# Substitutions in an antibody Fv against a polyketide cyclase

A glutamate stood out on a helix of the target, a polyketide cyclase, where the starting antibody met it with a salt bridge, a hydrogen bond and close packing. All structures and outcomes here were computed, and none was confirmed by experiment.

Target sequence: MSQFSVFESTVLIHLPVHRVWELLTDWAAAPLWIHGIGSMHSDDPQLKVGTNLVYRVAGHERVYRVHELIENRLLILHTSENPDGLSYRYDLKDDAGYTEVVLQVAIINPDLSVEQCEELAANIRESEGDKLDQLRLYAEQAP

Starting Fv: VH: QVQLVQSGAEVKKPGASVKVSCKAFGYIFILYDIHWVRQAPGQGLEWVGWIDPYNGKTNYAQKFQGRVTMTRDTSISTAYMELSRLRSDDTAVYYCAREFHLPPALGIWGQGTMVTVSS VL: DIQMTQSPSSVSASVGDRVTIACRASESISNNLNWYQQRPGKAPQLLIYAAKNLHSGVPSRFSGSGSGTDFTLTINSLQPEDFATYYCQQDYDLPLTFGGGTKLEIK

Co-folded model of the target and the binder:
Amino acid sequence: MSQFSVFESTVLIHLPVHRVWELLTDWAAAPLWIHGIGSMHSDDPQLKVGTNLVYRVAGHERVYRVHELIENRLLILHTSENPDGLSYRYDLKDDAGYTEVVLQVAIINPDLSVEQCEELAANIRESEGDKLDQLRLYAEQAP
Amino acid sequence: QVQLVQSGAEVKKPGASVKVSCKAFGYIFILYDIHWVRQAPGQGLEWVGWIDPYNGKTNYAQKFQGRVTMTRDTSISTAYMELSRLRSDDTAVYYCAREFHLPPALGIWGQGTMVTVSS
Amino acid sequence: DIQMTQSPSSVSASVGDRVTIACRASESISNNLNWYQQRPGKAPQLLIYAAKNLHSGVPSRFSGSGSGTDFTLTINSLQPEDFATYYCQQDYDLPLTFGGGTKLEIK
């Protein structure tokens, strides 16, 4: 499986890990910190590997599938039924009672050339490059 | 360089059809929806609809439902809009535009195709 | 359909001025509001997406604000190339709809 790294970002969130995990996985609240989506929900009340996260973008439904999950530590989402082949990897780590979150975004579609990946990656960096900082701002303003 | 290049101007009679092409360069054609937007002379912008080039799925503004057909040919990275039963108030510049990844703002526009409908 | 109302329909200003253009949605569209610039005889160009985010390559004198139903485009220190028509557009729900436009003219 070839991967093309799009971006990596890291933030420190001034909350304990279990709280950041709760916020990260509160799909109904995702529109409050993810730009440009109207709604997001899980097709399964129990979050597990294989769960589909469905969200609307300009009248489209898009699907992200949980590829890997370790509560309070790791969430990997892959785009499903979409030709872009994106992977979103969130790593959470305790840092002196706060949470360090690392987000790694990659293109995992093996059919794309390097030039095609570079163009797609540029668009993703523009639209999603601040995603983790938006999560931090949202998390630190929540009561 | 990412760009959209449209077919040339058309002059049509009422009742005819027109098919405008939009050829994509420099990006992965199937990854981004193509929208069509028109602008009557001296007027604002009006959304006509979109096509998902991956699967050919379309959505049309209600005003155009039944008269517009959007298609694509992925082998030549080209989208098409056909508008039938033309009337004089269909006279406009027709633009194709590509959304960027998220949100679906229209980041890349073709140069426009003038369609003139006159008797 | 979500109606987008722009005001003013036109404005006269001088180079160096600060200009503010308003856009109102008929119902809440969250932050799903884009701004476009159209120079005479040219296709529109994206300026701002998601209410406040500058599109790549857009000068920092452009800024957007607002959420819900009321949105503003601000141009600080107007330049000669900024004399154009400006459109807001919602991408919250289909059909996509544009404001009626604001023509910015040189005084």
């Amino acid at each position: 499986m070839s991967q093309f790294s799009v971006f990596e970002s890291t933030v420190l969130i001034h909350l304990p890990v279990h709280r950041v995990w709760e916020l990260l996985t509160d799909w109904a609240a995702a529109p409050l910190w993810i730009h440009g989506i109207g709604s997001m929900h899980s097709d399964d009340p129990q979050l597990k590997v294989g769960t589909n996260l469905v969200y609307r973008v300009a009248g489209h439904e898009r699907v992200y599938r949980v590829h890997e999950l370790i509560e309070n530590r790791l969430l990997i989402l892959h785009t499903s039924e979409n030709p872009d082949g994106l992977s979103y990897r969130y790593d959470l780590k305790d840092d002196a009672g706060y949470t360090e979150v690392v987000l790694q975004v990659a293109i995992i579609n093996p059919d794309l050339s390097v030039e095609q990946c570079e163009e797609l990656a540029a668009n993703i960096r523009e639209s999603e490059g601040d995603k983790l900082d938006q999560l931090r701002l949202y998390a630190e303003q929540a009561p | 360089q990412v760009q959209l290049v449209q077919s040339g101007a058309e002059v049509k009679k009422p009742g005819a059809s027109v098919k405008v092409s939009c050829k994509a360069f420099g990006y992965i054609f199937i990854l981004y929806d193509i929208h069509w937007v028109r602008q009557a002379p001296g007027q604002g912008l009006e959304w006509v609809g979109w096509i998902d080039p991956y699967n050919g799925k379309t959505n049309y503004a209600q005003k155009f439902q039944g008269r517009v057909t959007m298609t694509r040919d992925t082998s030549i990275s080209t989208a098409y809009m056909e508008l039938s039963r033309l009337r004089s108030d269909d006279t406009a510049v027709y633009y194709c535009a590509r959304e960027f990844h998220l949100p679906p703002a229209l980041g890349i526009w073709g140069q426009g195709t003038m369609v003139t409908v006159s008797s | 359909d979500i109606q987008m109302t722009q005001s003013p329909s036109s404005v006269s200003a001088s180079v160096g001025d600060r200009v503010t253009i308003a856009c109102r949605a008929s119902e809440s569209i969250s932050n799903n509001l884009n701004w476009y610039q159209q120079r005479p005889g040219k296709a529109p160009q994206l300026l701002i997406y998601a209410a406040k985010n500058l599109h790549s390559g857009v000068p920092s004198r452009f800024s957007g604000s607002g959420s819900g139903t009321d949105f503003t485009l601000t141009i600080n220190s107007l330049q000669p190339e900024d004399f154009a028509t400006y459109y807001c557009q919602q991408d919250y729900d289909l059909p996509l709809t544009f404001g009626g436009g604001t023509k910015l003219e040189i005084k």

Numbering ran sequentially along each chain, and antibody residues are marked heavy or light. That glutamate, target Glu119, lay against heavy Val2, Tyr27, Tyr32 and Arg98. Each mutant was built on and compared with the best design so far, called the template.

## Heavy Tyr27→Leu and heavy Phe100→Pro

The mutant carrying heavy Tyr27→Leu and Phe100→Pro was predicted to bind far worse. In CDR-H1, the tyrosine had packed against target Glu119, which leucine only grazed. In CDR-H3, proline lost the phenylalanine's contact with target Ser127. The antibody shifted, and heavy Arg98 lost its salt bridge. Either ring may have braced the Fv against the helix.

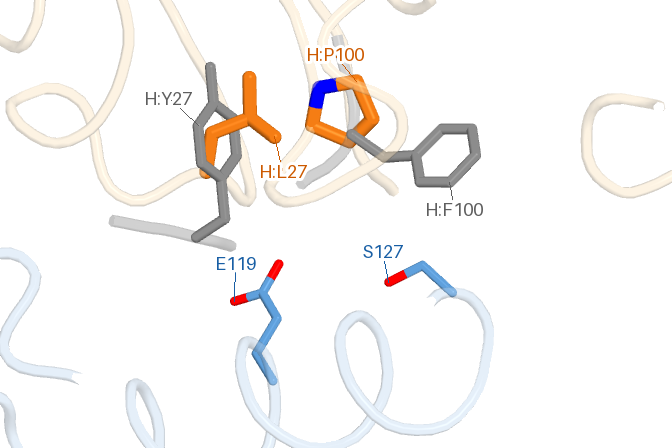
Heavy Tyr27→Leu and Phe100→Pro, with old side chains in gray, new ones in orange, and target Glu119 and Ser127 in blue. Throughout, dashed lines are the polar contacts of just the one model drawn; some don't hold up in repeat predictions, and the text doesn't count them.

## Heavy Gly26→Arg

Heavy Gly26→Arg left predicted binding about the same and was not kept. Like glycine, arginine at this CDR-H1 position hardly reached target Glu119, so the opposite charges formed no salt bridge. Elsewhere, heavy Asp33 lost its hydrogen bond to target His60.

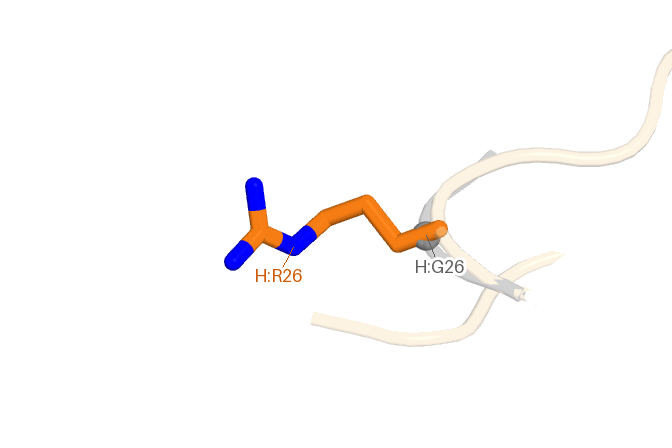
Heavy Gly26→Arg, with no target residue near enough to be drawn.

## Heavy Leu31→Ser and light Asn53→His

Predicted binding was far worse with heavy Leu31→Ser and light Asn53→His. The CDR-H1 leucine had rested on target Pro83, Asp84 and Leu120, whereas serine merely brushed the first two. In CDR-L2, histidine turned a marginal contact with target His35 into packing and a hydrogen bond. Lost nonpolar packing seemed the likelier cause, although neither substitution was tested alone.

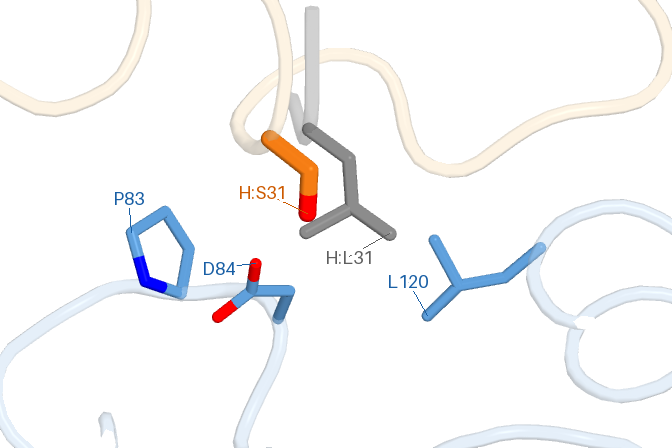
Heavy Leu31→Ser beside target Pro83, Asp84 and Leu120.

## Heavy Leu31→Ile

With heavy Leu31→Ile, the Fv was predicted to bind better and became the template. Isoleucine kept the contacts with target Pro83, Asp84 and Leu120 and added Leu112. Because the two side chains are isomers, the gain probably came from shape, with branching nearer the backbone suiting this largely nonpolar patch.

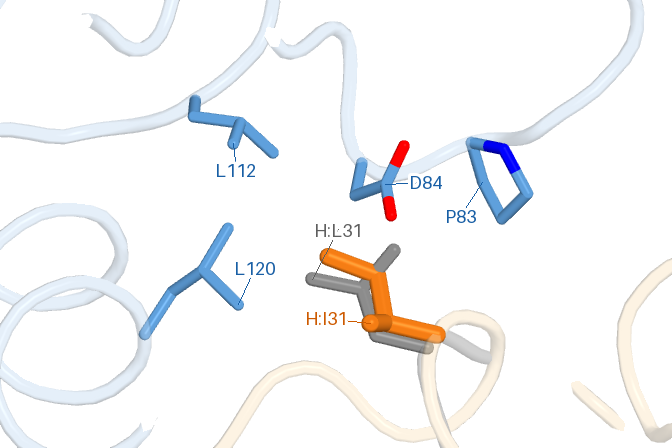
Heavy Leu31→Ile among target Pro83, Asp84, Leu112 and Leu120.

## Heavy Asp33→Gln and light Asn32→Gln

Heavy Asp33→Gln and light Asn32→Gln made little difference to predicted binding, and the template stayed. Heavy position 33 remained at the fringe of target His60. In CDR-L1, glutamine still lay against target Gly36 but lacked the asparagine's hydrogen bond to its backbone, suggesting that this bond contributed little.

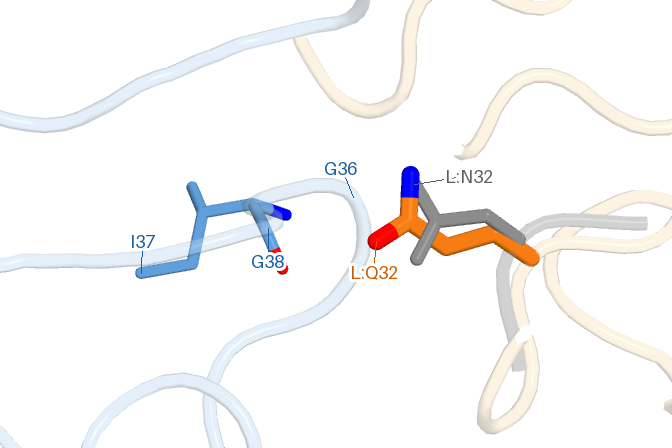
Light Asn32→Gln near target Gly36, Ile37 and Gly38.

## Light Asn53→Ser and light Ser56→Lys

The CDR-L2 pair light Asn53→Ser and Ser56→Lys was predicted to bind about as well as the template and was set aside. Light position 53 still only skirted target His35. Lysine added packing against target Glu126 and preserved the hydrogen bond to it, which came from the antibody's backbone and so did not require serine.

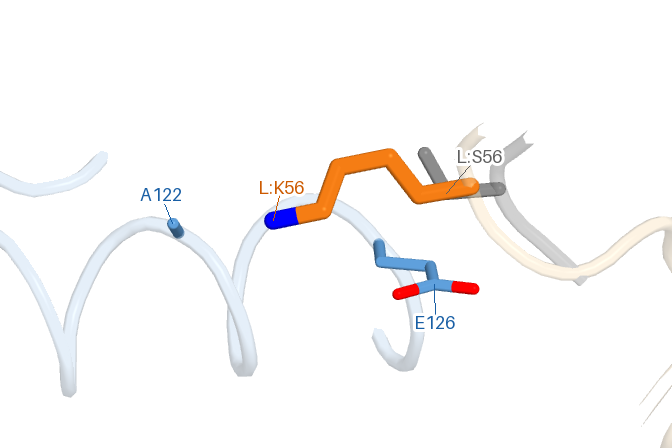
Light Ser56→Lys with target Ala122 and Glu126.

## Heavy Ile31→Arg and heavy Trp50→Tyr

Combining heavy Ile31→Arg with Trp50→Tyr gave a mutant predicted to bind far worse. Arginine hydrogen-bonded to the backbone of target Pro83 but gave up Leu120. In CDR-H2, tyrosine packed against target His60 as tryptophan had. A charge in the nonpolar patch was a plausible cost, though the smaller ring could have contributed.

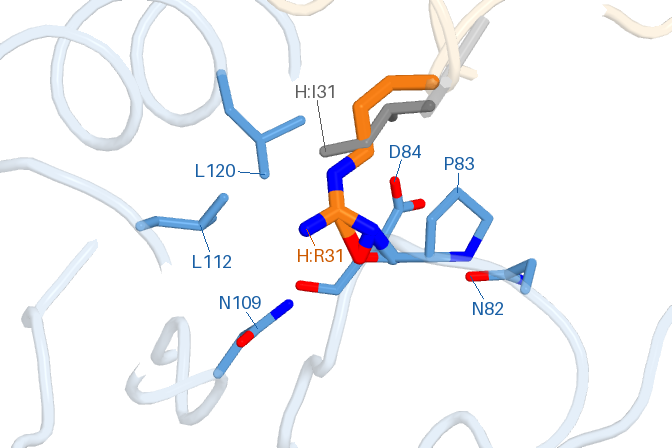
Heavy Ile31→Arg amid target residues including Pro83, Asp84, Leu112 and Leu120.

## Heavy Ile31→Tyr and heavy Tyr54→Glu

Heavy Ile31→Tyr with Tyr54→Glu was predicted to bind worse. The new tyrosine kept target Leu112 and Leu120 and hydrogen-bonded to Asn109, but no longer covered Pro83 or Asp84. The old CDR-H2 tyrosine had also leaned on target Pro83, and glutamate found no stable partner. Both substitutions thus withdrew packing from the same proline, which may explain the decline.

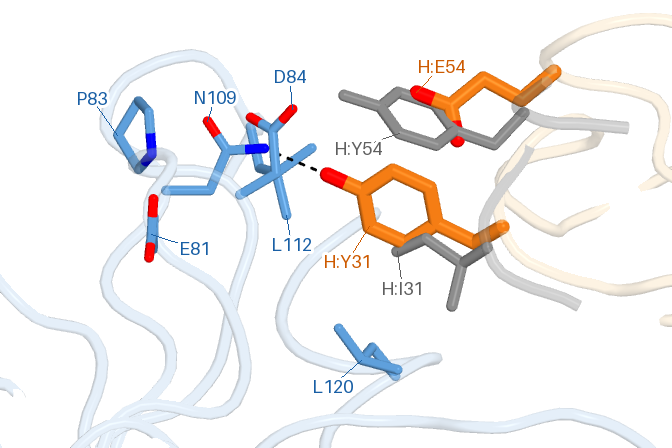
Heavy Ile31→Tyr and Tyr54→Glu with target Glu81, Pro83, Asp84, Asn109, Leu112 and Leu120.

## Heavy Pro103→Thr

Predicted binding held level after heavy Pro103→Thr, so proline remained in CDR-H3. Threonine kept the contact with target Gly36 and added Val57, while the light chain lost packing against target Gly36 and Gly59. The gains and losses may have cancelled.

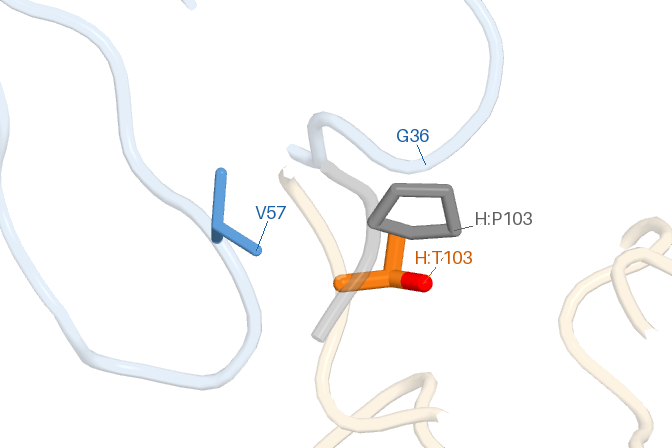
Heavy Pro103→Thr next to target Gly36 and Val57.

## Heavy Asn55→Asp and light Asp91→Tyr

The mutant with heavy Asn55→Asp and light Asp91→Tyr was predicted to bind better, and both substitutions entered the template. Direct contacts did not explain this: heavy position 55, in CDR-H2, had no lasting contact before or after, and light position 91, in CDR-L3, made only glancing ones. The effect may have been indirect, since heavy Asp52 gained a hydrogen bond to target His60 and heavy His101 settled against target Leu86.

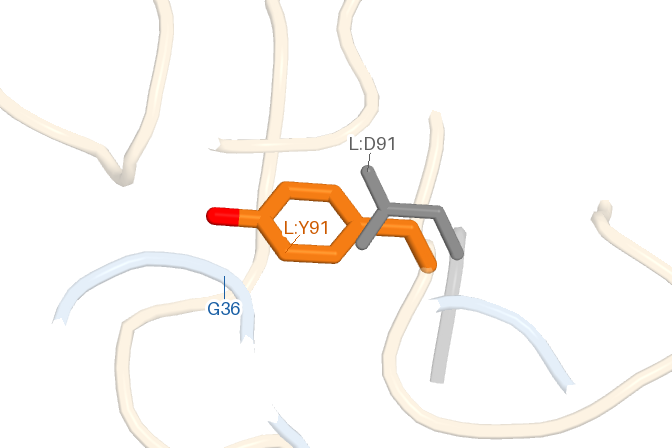
Light Asp91→Tyr near target Gly36.

## Light Asn32→Trp

Light Asn32→Trp worsened predicted binding. In this template the asparagine no longer held the target, whereas tryptophan spread across target Gly36, Ile37 and Gly38. Heavy His101 meanwhile traded packing against target Leu86 for Glu128. The bulky ring perhaps disturbed the seating of CDR-H3, outweighing the surface it added.

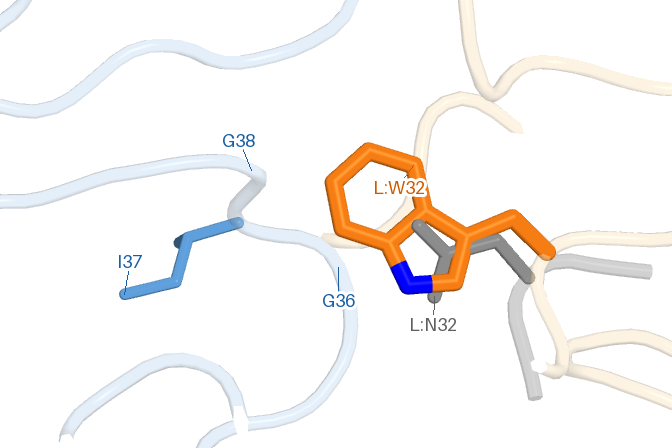
Light Asn32→Trp against target Gly36, Ile37 and Gly38.

## Heavy Leu102→Phe

Heavy Leu102→Phe was roughly neutral for predicted binding and was not adopted. The CDR-H3 leucine had packed against target Val57; phenylalanine also reached Ile34, Ile37, Tyr55 and Glu128, and its backbone still bonded to Ser127. Neighboring heavy His101 lost its hydrogen bond to target Glu128 and its contact with Leu86, possibly offsetting the extra packing.

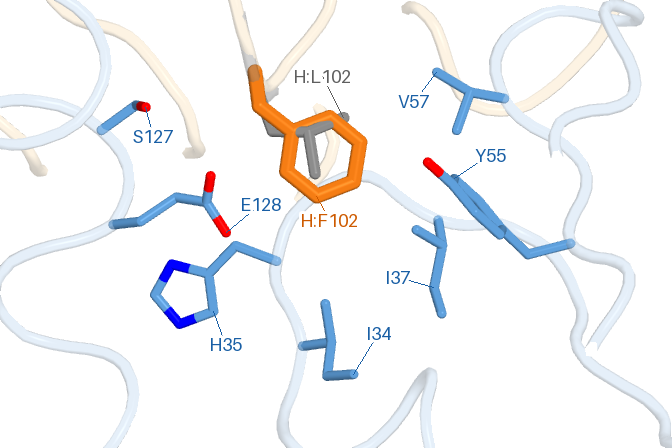
Heavy Leu102→Phe among target residues including Ile34, Ile37, Tyr55, Val57 and Glu128.

## Heavy Arg98→His and heavy Leu102→His

Far worse binding was predicted for heavy Arg98→His with Leu102→His. At the base of CDR-H3, histidine made nothing to replace the arginine's salt bridge to target Glu119, and heavy Tyr32 lost its hydrogen bond to the same glutamate. Heavy His102 left target Val57 and bonded to Glu128. The loosened hold on target Glu119 was the likelier cause, but the loss of a nonpolar side chain could not be excluded.

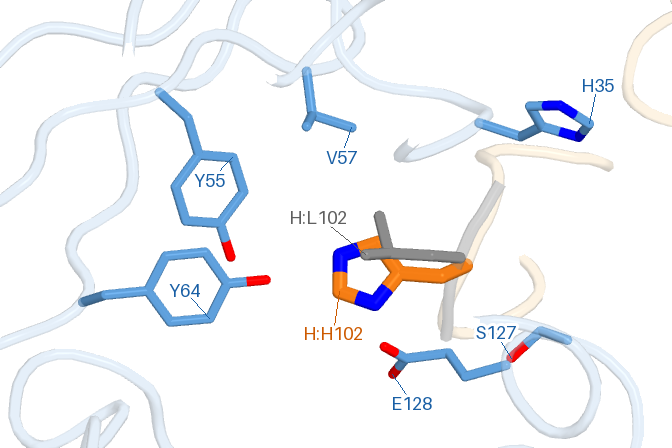
Heavy Leu102→His with target residues including Val57, Ser127 and Glu128.

## Heavy Leu102→Phe and light His55→Ala

When heavy Leu102→Phe was paired with light His55→Ala, the Fv was predicted to bind far worse. Phenylalanine again packed broadly, and since it had been neutral alone, the comparison pointed to the CDR-L2 alanine. It could not supply the histidine's hydrogen bond to target Glu126. Heavy Phe100 also came away from target Asn123 and Ser127, hinting that the histidine had helped support that ring.

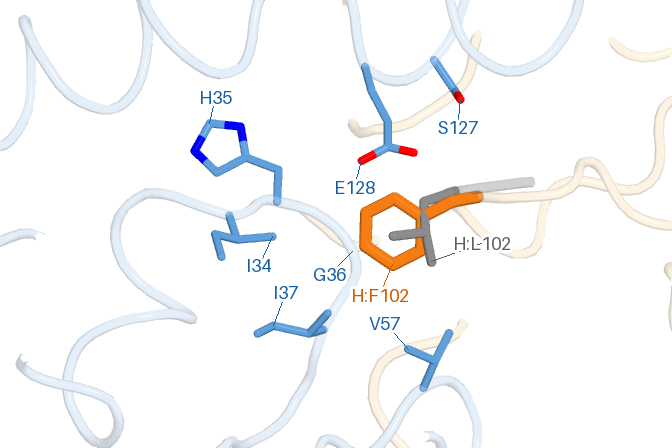
Heavy Leu102→Phe beside target Ile34, His35, Gly36, Ile37, Val57, Ser127 and Glu128.

## Heavy Ile28→Ala

The heavy Ile28→Ala mutant was predicted to bind better and became the template. In CDR-H1, isoleucine had touched target Leu112 and Gln116, and alanine kept only Gln116. However, heavy Ile31 picked up target Leu112 again, and heavy Tyr32 packed against target Glu119 and Leu120. Trimming the side chain apparently let its neighbors sit closer to the helix.

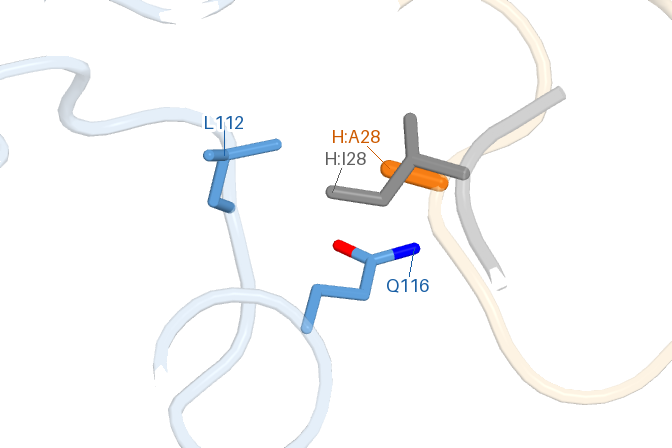
Heavy Ile28→Ala with target Leu112 and Gln116.

## Heavy Phe100→Val and light Leu96→Asn

Heavy Phe100→Val together with light Leu96→Asn made predicted binding far worse. The ring had lain across target Asn123 and Ser127, while valine scarcely reached Asn123. Heavy Tyr27 lost its packing against target Glu119, and heavy Tyr32 its hydrogen bond there. Light position 96, in CDR-L3, stayed marginal to target Ala58. The missing ring offered the simplest explanation, though asparagine might also have unsettled the pairing of the chains.

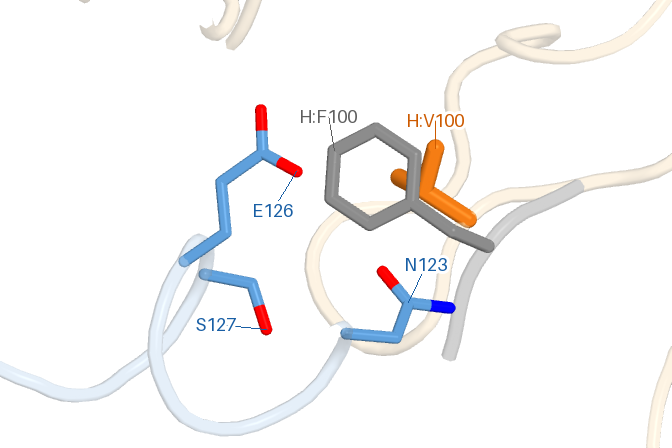
Heavy Phe100→Val facing target Asn123, Glu126 and Ser127.

## Light Tyr49→Arg and light Leu94→Ile

Light Tyr49→Arg and Leu94→Ile left predicted binding essentially unchanged and were not retained. The framework tyrosine had packed against target Glu126 and Ser127 and bonded to the glutamate's backbone; arginine kept the Glu126 packing and formed a salt bridge instead. In CDR-L3, isoleucine loosened the contact with target Ala58 and Gly59. The charge pair may have balanced these losses.

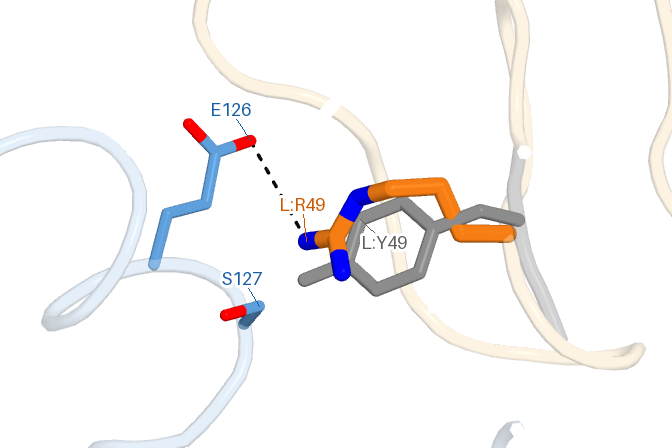
Light Tyr49→Arg beside target Glu126 and Ser127.

## The final template

The best design carried heavy Ile28→Ala, Leu31→Ile and Asn55→Asp with light Asp91→Tyr. It was predicted to bind far better than the starting Fv, and its interface was modelled with confidence.

Final Fv: VH: QVQLVQSGAEVKKPGASVKVSCKAFGYAFIIYDIHWVRQAPGQGLEWVGWIDPYDGKTNYAQKFQGRVTMTRDTSISTAYMELSRLRSDDTAVYYCAREFHLPPALGIWGQGTMVTVSS VL: DIQMTQSPSSVSASVGDRVTIACRASESISNNLNWYQQRPGKAPQLLIYAAKNLHSGVPSRFSGSGSGTDFTLTINSLQPEDFATYYCQQYYDLPLTFGGGTKLEIK

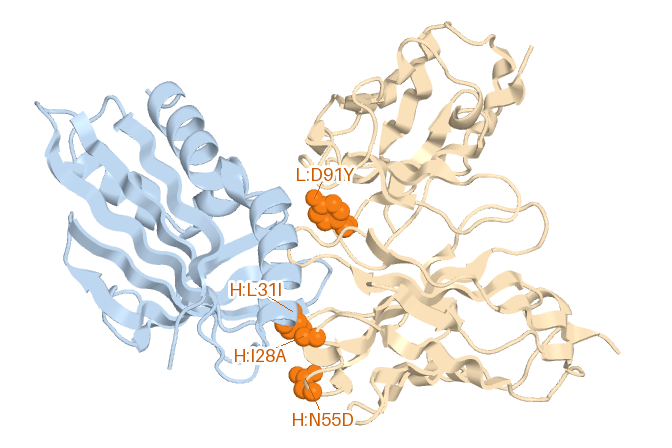
The whole final complex, with the target in pale blue, the antibody in pale orange and side chains that differ from the start as orange spheres.

## What this target wanted from a binder

The predictions favored polar partners for the glutamates of the target helix: heavy Arg98 and Tyr32 at target Glu119, and light His55 at target Glu126. They also favored aromatic packing along that helix from heavy Tyr27 and Phe100. Mutants that replaced heavy Arg98, heavy Phe100 or light His55 all fared far worse, though each carried a second substitution.

At the patch formed by target Pro83, Leu112 and Leu120, the predictions favored a branched nonpolar side chain, isoleucine, at heavy position 31 and a small one, alanine, at heavy position 28. Single substitutions supported both. Serine, arginine and tyrosine at heavy position 31 appeared only in disfavored pairs. Heavy Asp55 and light Tyr91 were favored together, for unclear reasons.

Near target Gly36 and Val57, heavy position 102 accepted leucine or phenylalanine and heavy position 103 proline or threonine, but added contact brought no predicted gain, and tryptophan at light position 32 was disfavored. Overall, the predictions favored keeping the helix contacts and fitting CDR-H1 closely to the nonpolar patch, while avoiding bulk in CDR-L1.